Mutating a nanobody against Caenorhabditis elegans K02A2.1

The surface this nanobody covers on K02A2.1, an uncharacterized Caenorhabditis elegans protein, is largely hydrophobic. Beta strands rich in phenylalanine and small residues lie among helices and loops, with a few charged side chains nearby.

Target sequence: MTSDRNGKLKPRLEAALNALKSVPCVDKQKLGAFGFCIGGLCSLDCARYRFDGIRAVISFHGTLTPIEGIPLELLDDNSIQVHHGDADKHVSKVTVDAFHEEMRARNSDFVFISHGKAMHSFTDPESAGIAPSGVGYDANAEKRSWKATLEFLKEAFA

Starting nanobody: EVQLVESGGGLVQPGGSLRLSCAASGFTLSRQNAIGWVRRAPGKGEELVARNFLFFGFTSYADSVKGRFTISADISKNTAYLQMNSLRVEDTAVYYCAKGGGFFLLGFPIFDYWGQGTLVTVSS

The two are predicted to dock like this:
């Protein structure tokens, strides 16, 4: 699924978004997404594909790899916040640097927060004790990322 | 294997109460999950009656059940609950527990696993 972003993931994200838009009382022009791990990538892709109505997305300890084969149009209709674990071995420095280059090239309104010592799945208390695999809970990073998320969403949907 | 198993359904008189349980196995329920309760009444489609976004600590309810139903979760027991009070004949349905994790559209959880359902019958 995530290995075929355009062919498999995009249609599934569109289907989910269309289902949300069919709900009465939903403001179709003030939508957002957030996710953890692979869901973080899914959230970034909602912004990268410029889906109509998506204004704010948040990714927690997700991969950052760009979508290949799409136009690199400006991201002028949405804002992005990333919570990255600095010790997350699943996301290399090369990948992080490439993400920053992509966001600059697309003139994105983005905030990238690197949480020192935090590993993959740092928001999940149940990941405690899995340290050798590069997965682990970090209470401070979780609290900080939560507070930043609330402030980000408050600003984006004000 | 990820499983959600509902229990606690049954026959109850109007005005009565029931507590539904949703036991998770094959994974550990965490703050990264969303839990939902969906019901399907005879001749009606599916209705999302309650949801809990565990990471945000937010709960929300369908208008039809506000003030009568309470969703909760006990992570230490790997179990979610739906407390149903002041039950009405219209609450008769099969109640399904569902979980979402990893990806959320704001205002609408994406459920990836569903239980088998438990029947609630409200009848005198």

All structures and binding effects here are computed predictions, not measurements. Numbering runs sequentially along each chain, without an antibody scheme. Every mutation is in the binder and is made on the working design, meaning the best one so far.

Mutant 1. F55W/F104M/L105K/L106I is predicted to be deleterious. It enlarges a CDR2 ring and alters three hydrophobic CDR3 residues, giving one a charge. Neither this mutant nor the starting design can be placed reliably on the target, so contacts cannot explain the result.

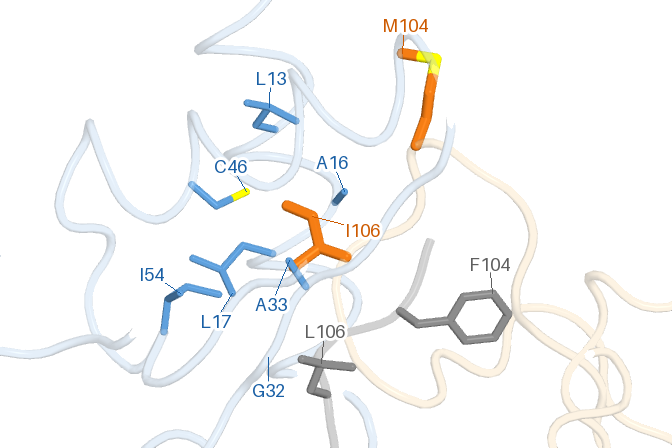
L106I and F104M near target L17, A33 and I54, with the old binder laid onto the new pose, old side chains gray, new ones orange and target residues blue. In every panel, a dashed line is a polar contact in that particular model; the discussion ignores those that don't recur across predictions.

Mutant 2. S30K/Q32N/L105M is predicted to be roughly neutral. Two polar substitutions in CDR1 and a flexible, similarly sized side chain in CDR3 leave the binding mode unresolved. The starting design stays.

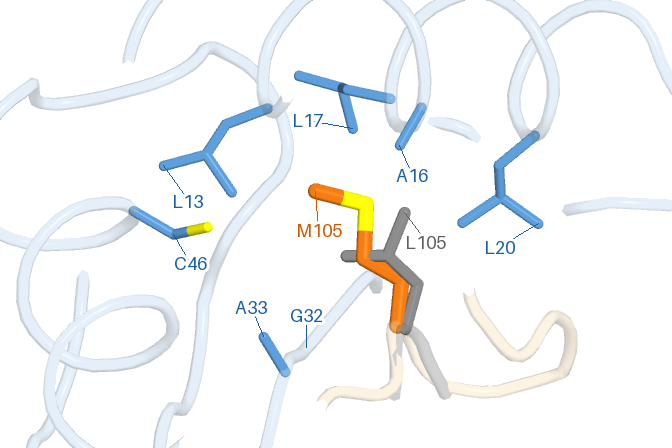
L105M with target A16, L17, L20 and C46.

Mutant 3. L105W brings a large predicted gain and becomes the working design. A defined pose emerges, with W105 in CDR3 against target A16, L17, L20, A33, C46 and I54. The broad indole probably fills this hydrophobic space between helices and strand better than leucine does. In the same pose, binder G102, F104 and L106 form backbone hydrogen bonds with target F36, F34 and G32 respectively, as an antiparallel strand would.

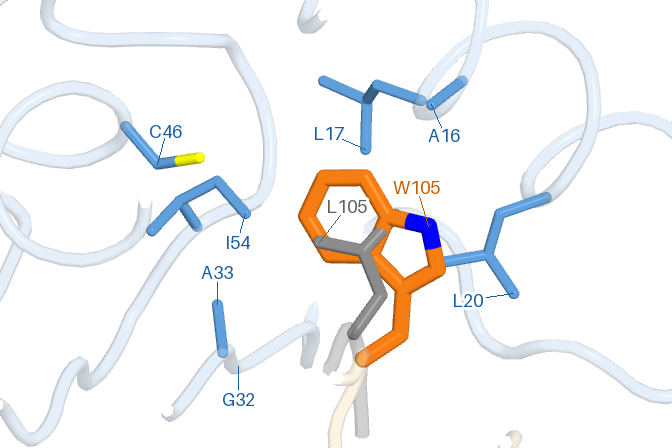
L105W among target A16, L17, L20, A33, C46 and I54.

Mutant 4. F56L/F104L/P109V is predicted to destabilize the complex severely. Beforehand, F56 in CDR2 touches target F34 and T149, F104 in CDR3 touches target F34 and F36, and P109 has no consistent partner. The mutant has no dependable pose. Removing two rings around target F34 may contribute, but the three effects cannot be separated here.

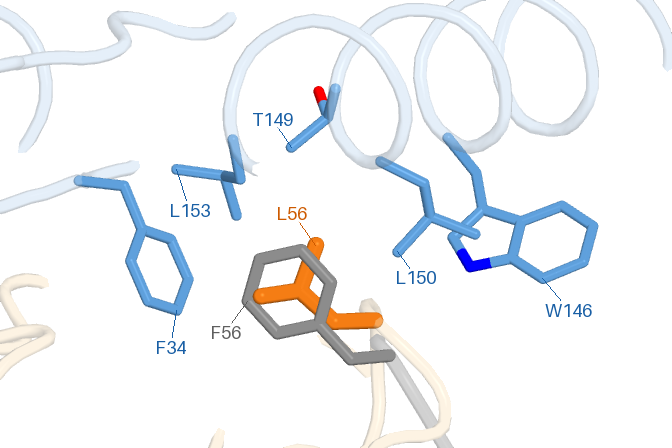
F56L beside target F34, W146 and T149.

Mutant 5. With F56L alone, predicted affinity decreases. The smaller leucine still reaches target F34 but loses T149. Binder R31, F53 and F58 also stop packing against target E142, F34 and L150 respectively, suggesting that in this background the change loosens neighboring contacts.

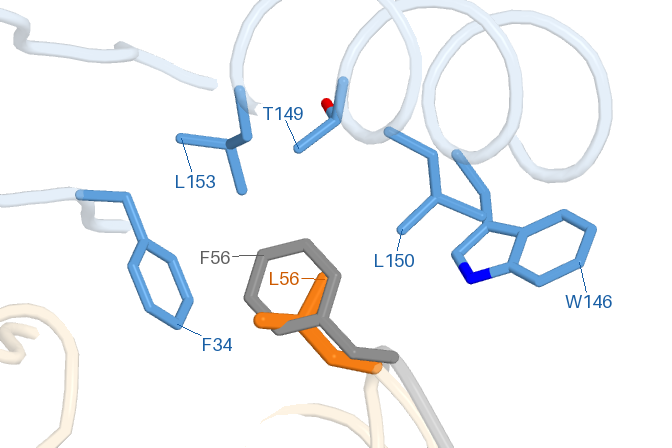
F56L with target F34, T149 and L150.

Mutant 6. W105I/L106F/F108Y is expected to reduce affinity greatly. Besides removing the indole, it enlarges L106, which lies against target G32, F34, L153 and F157, and adds a hydroxyl to F108, which meets target L20, V23 and V26. The pose becomes uncertain. Given mutant 3, losing tryptophan is a plausible cause, though it is not isolated.

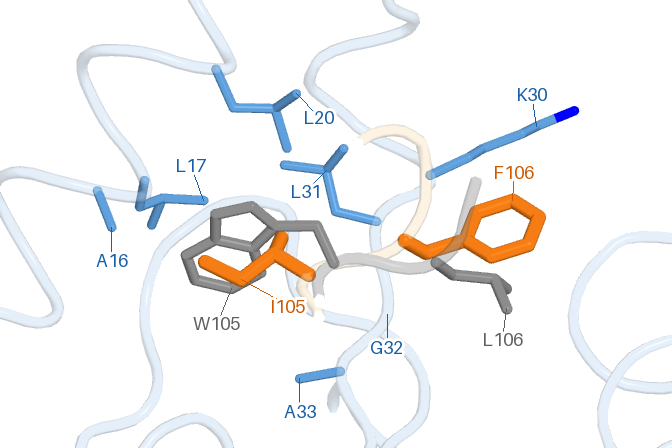
W105I and L106F near target L17, L20, G32 and A33.

Mutant 7. T28S/Q32S/F103W gives a predicted loss. In CDR1, S28 gains a hydrogen bond to target E126, while the shortened S32 keeps target F36 but loses its contact with D124 and hydrogen bond to T123. In CDR3, W103 hydrogen-bonds to target S43 and reaches A16, but gives up A33 and C46. The salt bridge from binder R31 to target E142 also disappears. The new bonds apparently do not repay these losses.

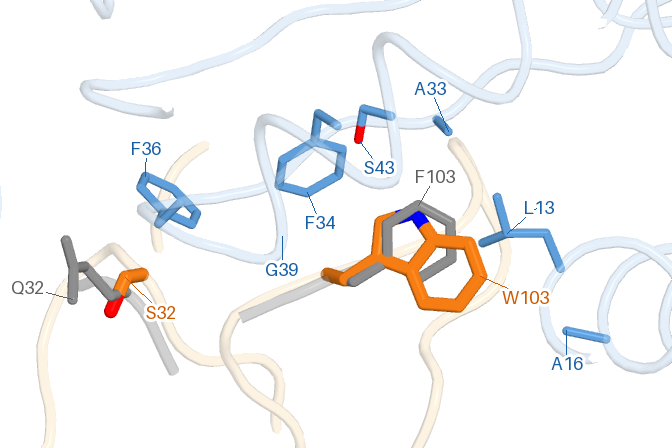
F103W and Q32S with target L13, A16, F36 and S43.

Mutant 8. Predicted affinity falls sharply with F103G. The phenyl ring ordinarily nestles among target L13, A33, G39, C42, S43 and C46, and without it the binder has no reliable placement. Glycine probably leaves that pocket empty and makes CDR3 more flexible.

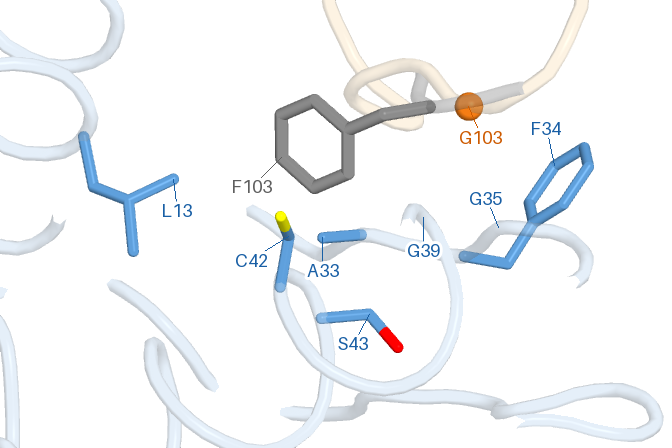
F103G among target L13, A33, G39, C42 and S43.

Mutant 9. Q32R is expected to reduce affinity. The CDR1 arginine keeps contact with target F36 and trades a hydrogen bond to T123 for a salt bridge with D124. However, binder R31, F53 and F58 lose the same packing as in mutant 5. Accommodating the longer side chain may cost more than the charge pair returns.

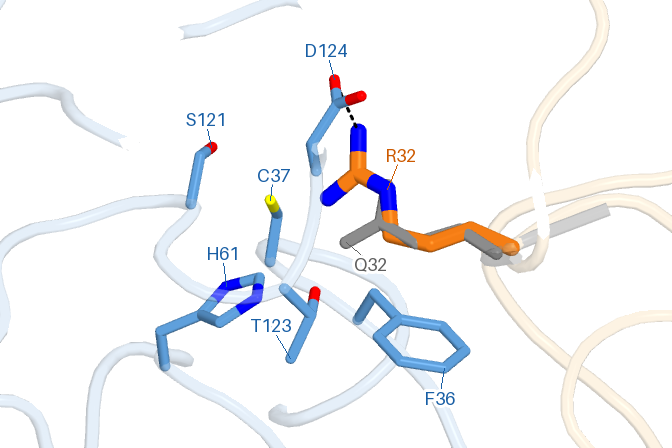
Q32R beside target F36, T123 and D124.

Mutant 10. G102N/F103H/F108E is predicted to be strongly deleterious. It adds a side chain where the CDR3 backbone pairs with target F36, puts a polar ring in place of the pocket-filling F103, and introduces charge where F108 meets target L20, V23 and V26. Each could suit this nonpolar surface poorly, but there is no trustworthy pose to inspect.

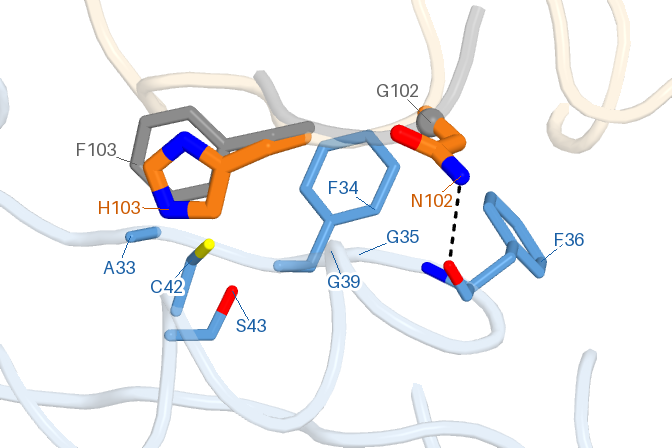
F103H and G102N near target F36, G39, C42 and S43.

Mutant 11. A large predicted loss follows G102Q/F104V/W105I. Two residues that pair with target F36 and F34 change along with the tryptophan, and the binding mode is no longer defined. Backbone bonds need no particular side chain in principle, but they may rely on the surrounding packing.

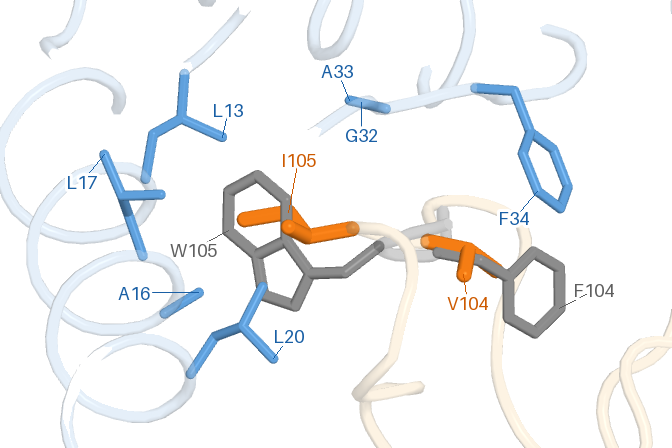
W105I and F104V with target L17, L20, A33 and F34.

Mutant 12. G100S/W105L/L106F/F108G is predicted to destabilize the complex. Binder G100 has no regular partner, but W105 and F108 both cover target L20, and L106 pairs with target G32. As in the starting design, leucine at 105 comes with an unresolved pose. The contacts do not explain why the penalty is milder than in mutant 6.

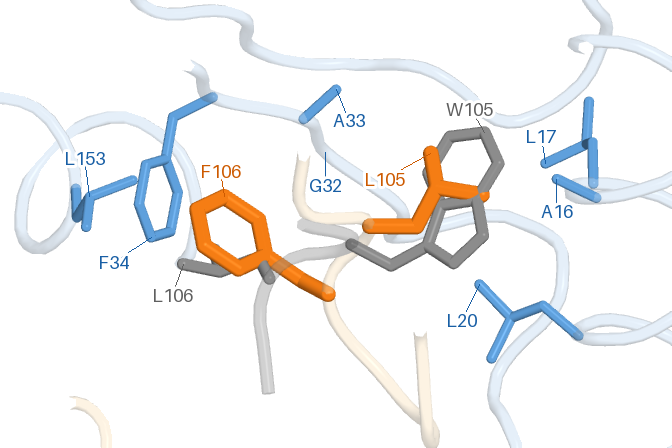
L106F and W105L near target L20, G32, F34 and L153.

Mutant 13. F53Y/F56L/F104L is expected to enhance affinity, and all three mutations join W105 in the working design. Each new side chain still touches target F34. L56 loses target T149 but gains a backbone hydrogen bond to W146, while L104 keeps its strand pairing and releases target F36. Binder F58 picks up target L153, and binder Q32 loses target D124. Since F56L is unfavorable alone and F56L/F104L also appears in mutant 4, these neighbors probably depend on one another. No single mutation can take the credit.

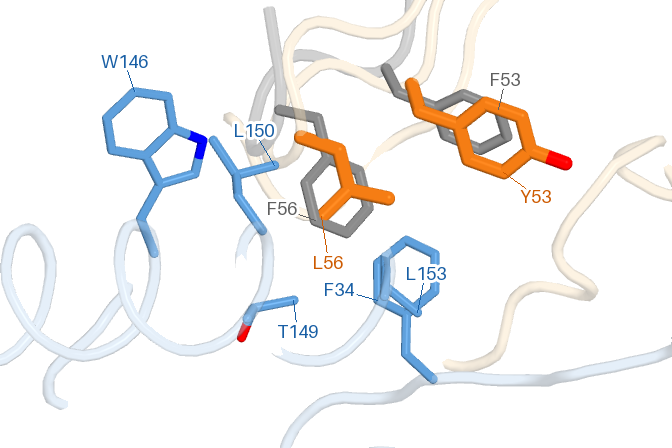
F56L and F53Y with target F34, W146 and L153.

Mutant 14. N33Y/G100A/F108G leaves predicted affinity about the same and is not kept. Binder positions 33 and 100 make no lasting target contact before or after. G108 only grazes target L20 and V26, where the ring had rested on L20 and V23. Elsewhere, gains such as binder L56 on target T149 and L150 may offset losses such as binder F58 on target L153. The ring at 108 looks dispensable here.

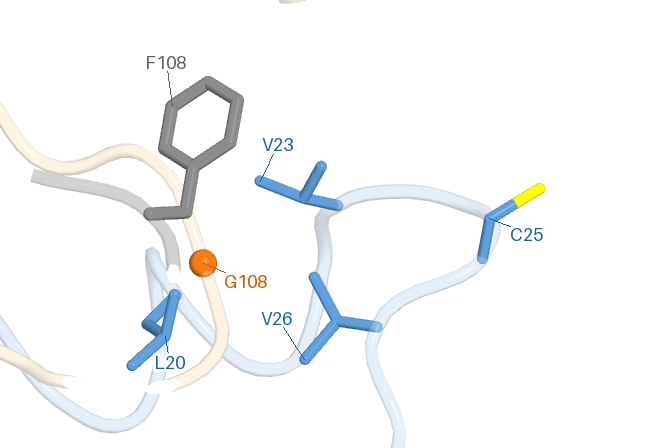
F108G beside target L20, V23 and V26.

Mutant 15. With Q32R/L104F/W105L, predicted affinity decreases steeply. The replaced residues contact target F36, target F34 and the tryptophan pocket respectively, and no credible pose remains. Mutants 3 and 9 cast suspicion on L105 and R32, although their shares here are unknown.

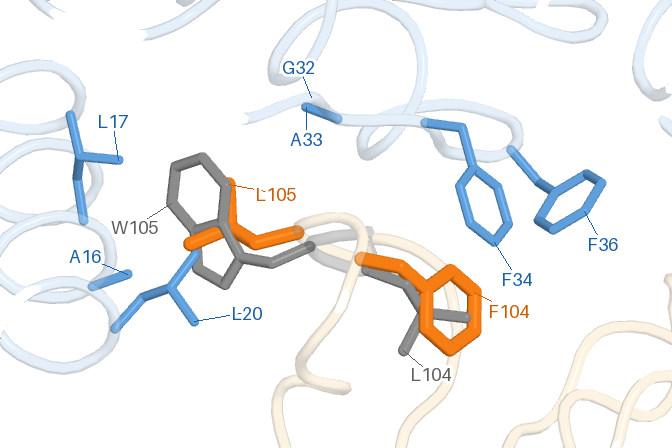
W105L and L104F near target L17, L20, F34 and F36.

Mutant 16. L106H is predicted to be highly deleterious. This CDR3 leucine bonds through its backbone to target G32 and sits against G32, A33, F34, L153 and F157. With histidine, the binder adopts another pose, in which that residue touches target L20 instead. A polar imidazole probably fits the original hydrophobic site poorly.

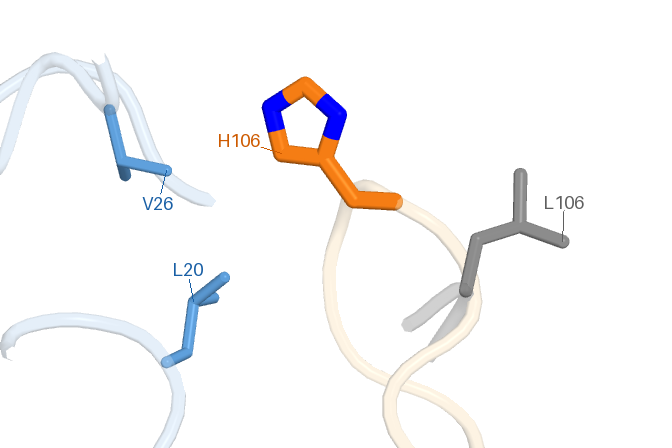
L106H with target L20 and V26, the old binder laid onto the new pose.

Mutant 17. N52L/G100A/F108G/P109V is predicted to stabilize the complex and is kept. L52 in CDR2 and A100 in CDR3 have no steady target partner. G108 gives up the ring's packing and, like V109, only brushes target L20. Binder I110 gains contact with target A19, while binder T28 loses target E126. G100A/F108G also occurs in the neutral mutant 14, so the difference lies with N52L, P109V or the absence of N33Y. Replacing proline may let CDR3 settle differently, but the contacts offer only a partial explanation.

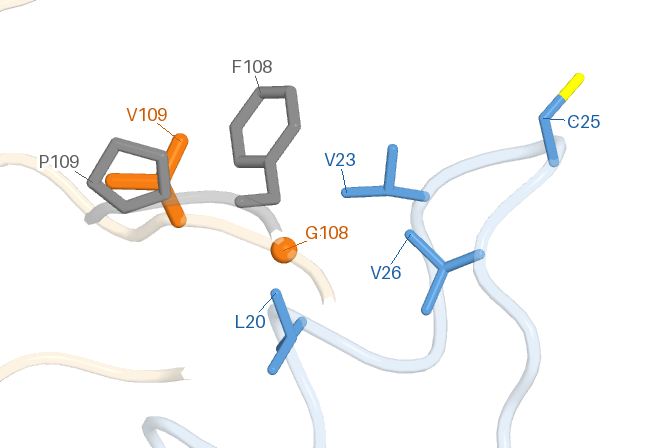
F108G and P109V near target L20, V23 and V26.

Mutant 17 is the best design overall, with a confidently modelled interface and a large predicted gain over the start. It carries N52L/F53Y/F56L/G100A/F104L/L105W/F108G/P109V.

Final sequence: EVQLVESGGGLVQPGGSLRLSCAASGFTLSRQNAIGWVRRAPGKGEELVARLYLFLGFTSYADSVKGRFTISADISKNTAYLQMNSLRVEDTAVYYCAKAGGFLWLGGVIFDYWGQGTLVTVSS

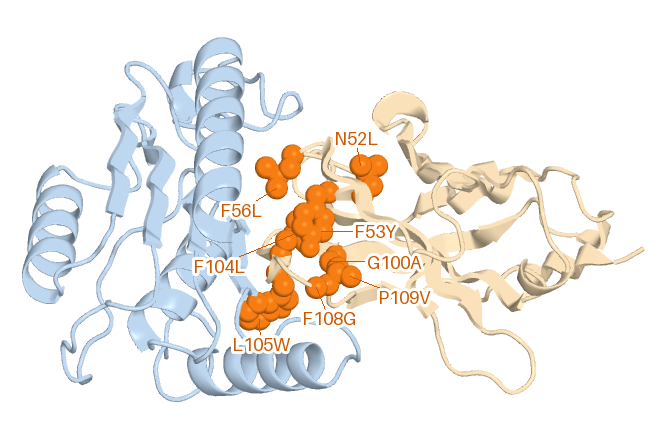
The final complex, with the target pale blue, the binder pale orange and side chains that differ from the start as orange spheres.

For this target, the predictions favor a CDR3 whose backbone at 102, 104 and 106 pairs with the target strand from F36 to G32, anchored by hydrophobic side chains. Single mutations give the clearest support to tryptophan at 105, phenylalanine at 103 and leucine at 106. Around that core, the favored design uses aromatic and aliphatic CDR2 residues (Y53, F55, L56 and F58) to cover target F34, F36 and the helix from W146 to L153. Binder Q32 rests on target F36, binder R31 forms a salt bridge with target E142, and binder I110 covers target A19 and L20.

The predictions disfavor shrinking the anchors or making them polar, and they do not reward a new hydrogen bond or salt bridge that comes at the expense of existing packing. Smaller residues at binder 56, 104 and 108 are accepted in some combinations, so they are best evaluated together with their neighbors.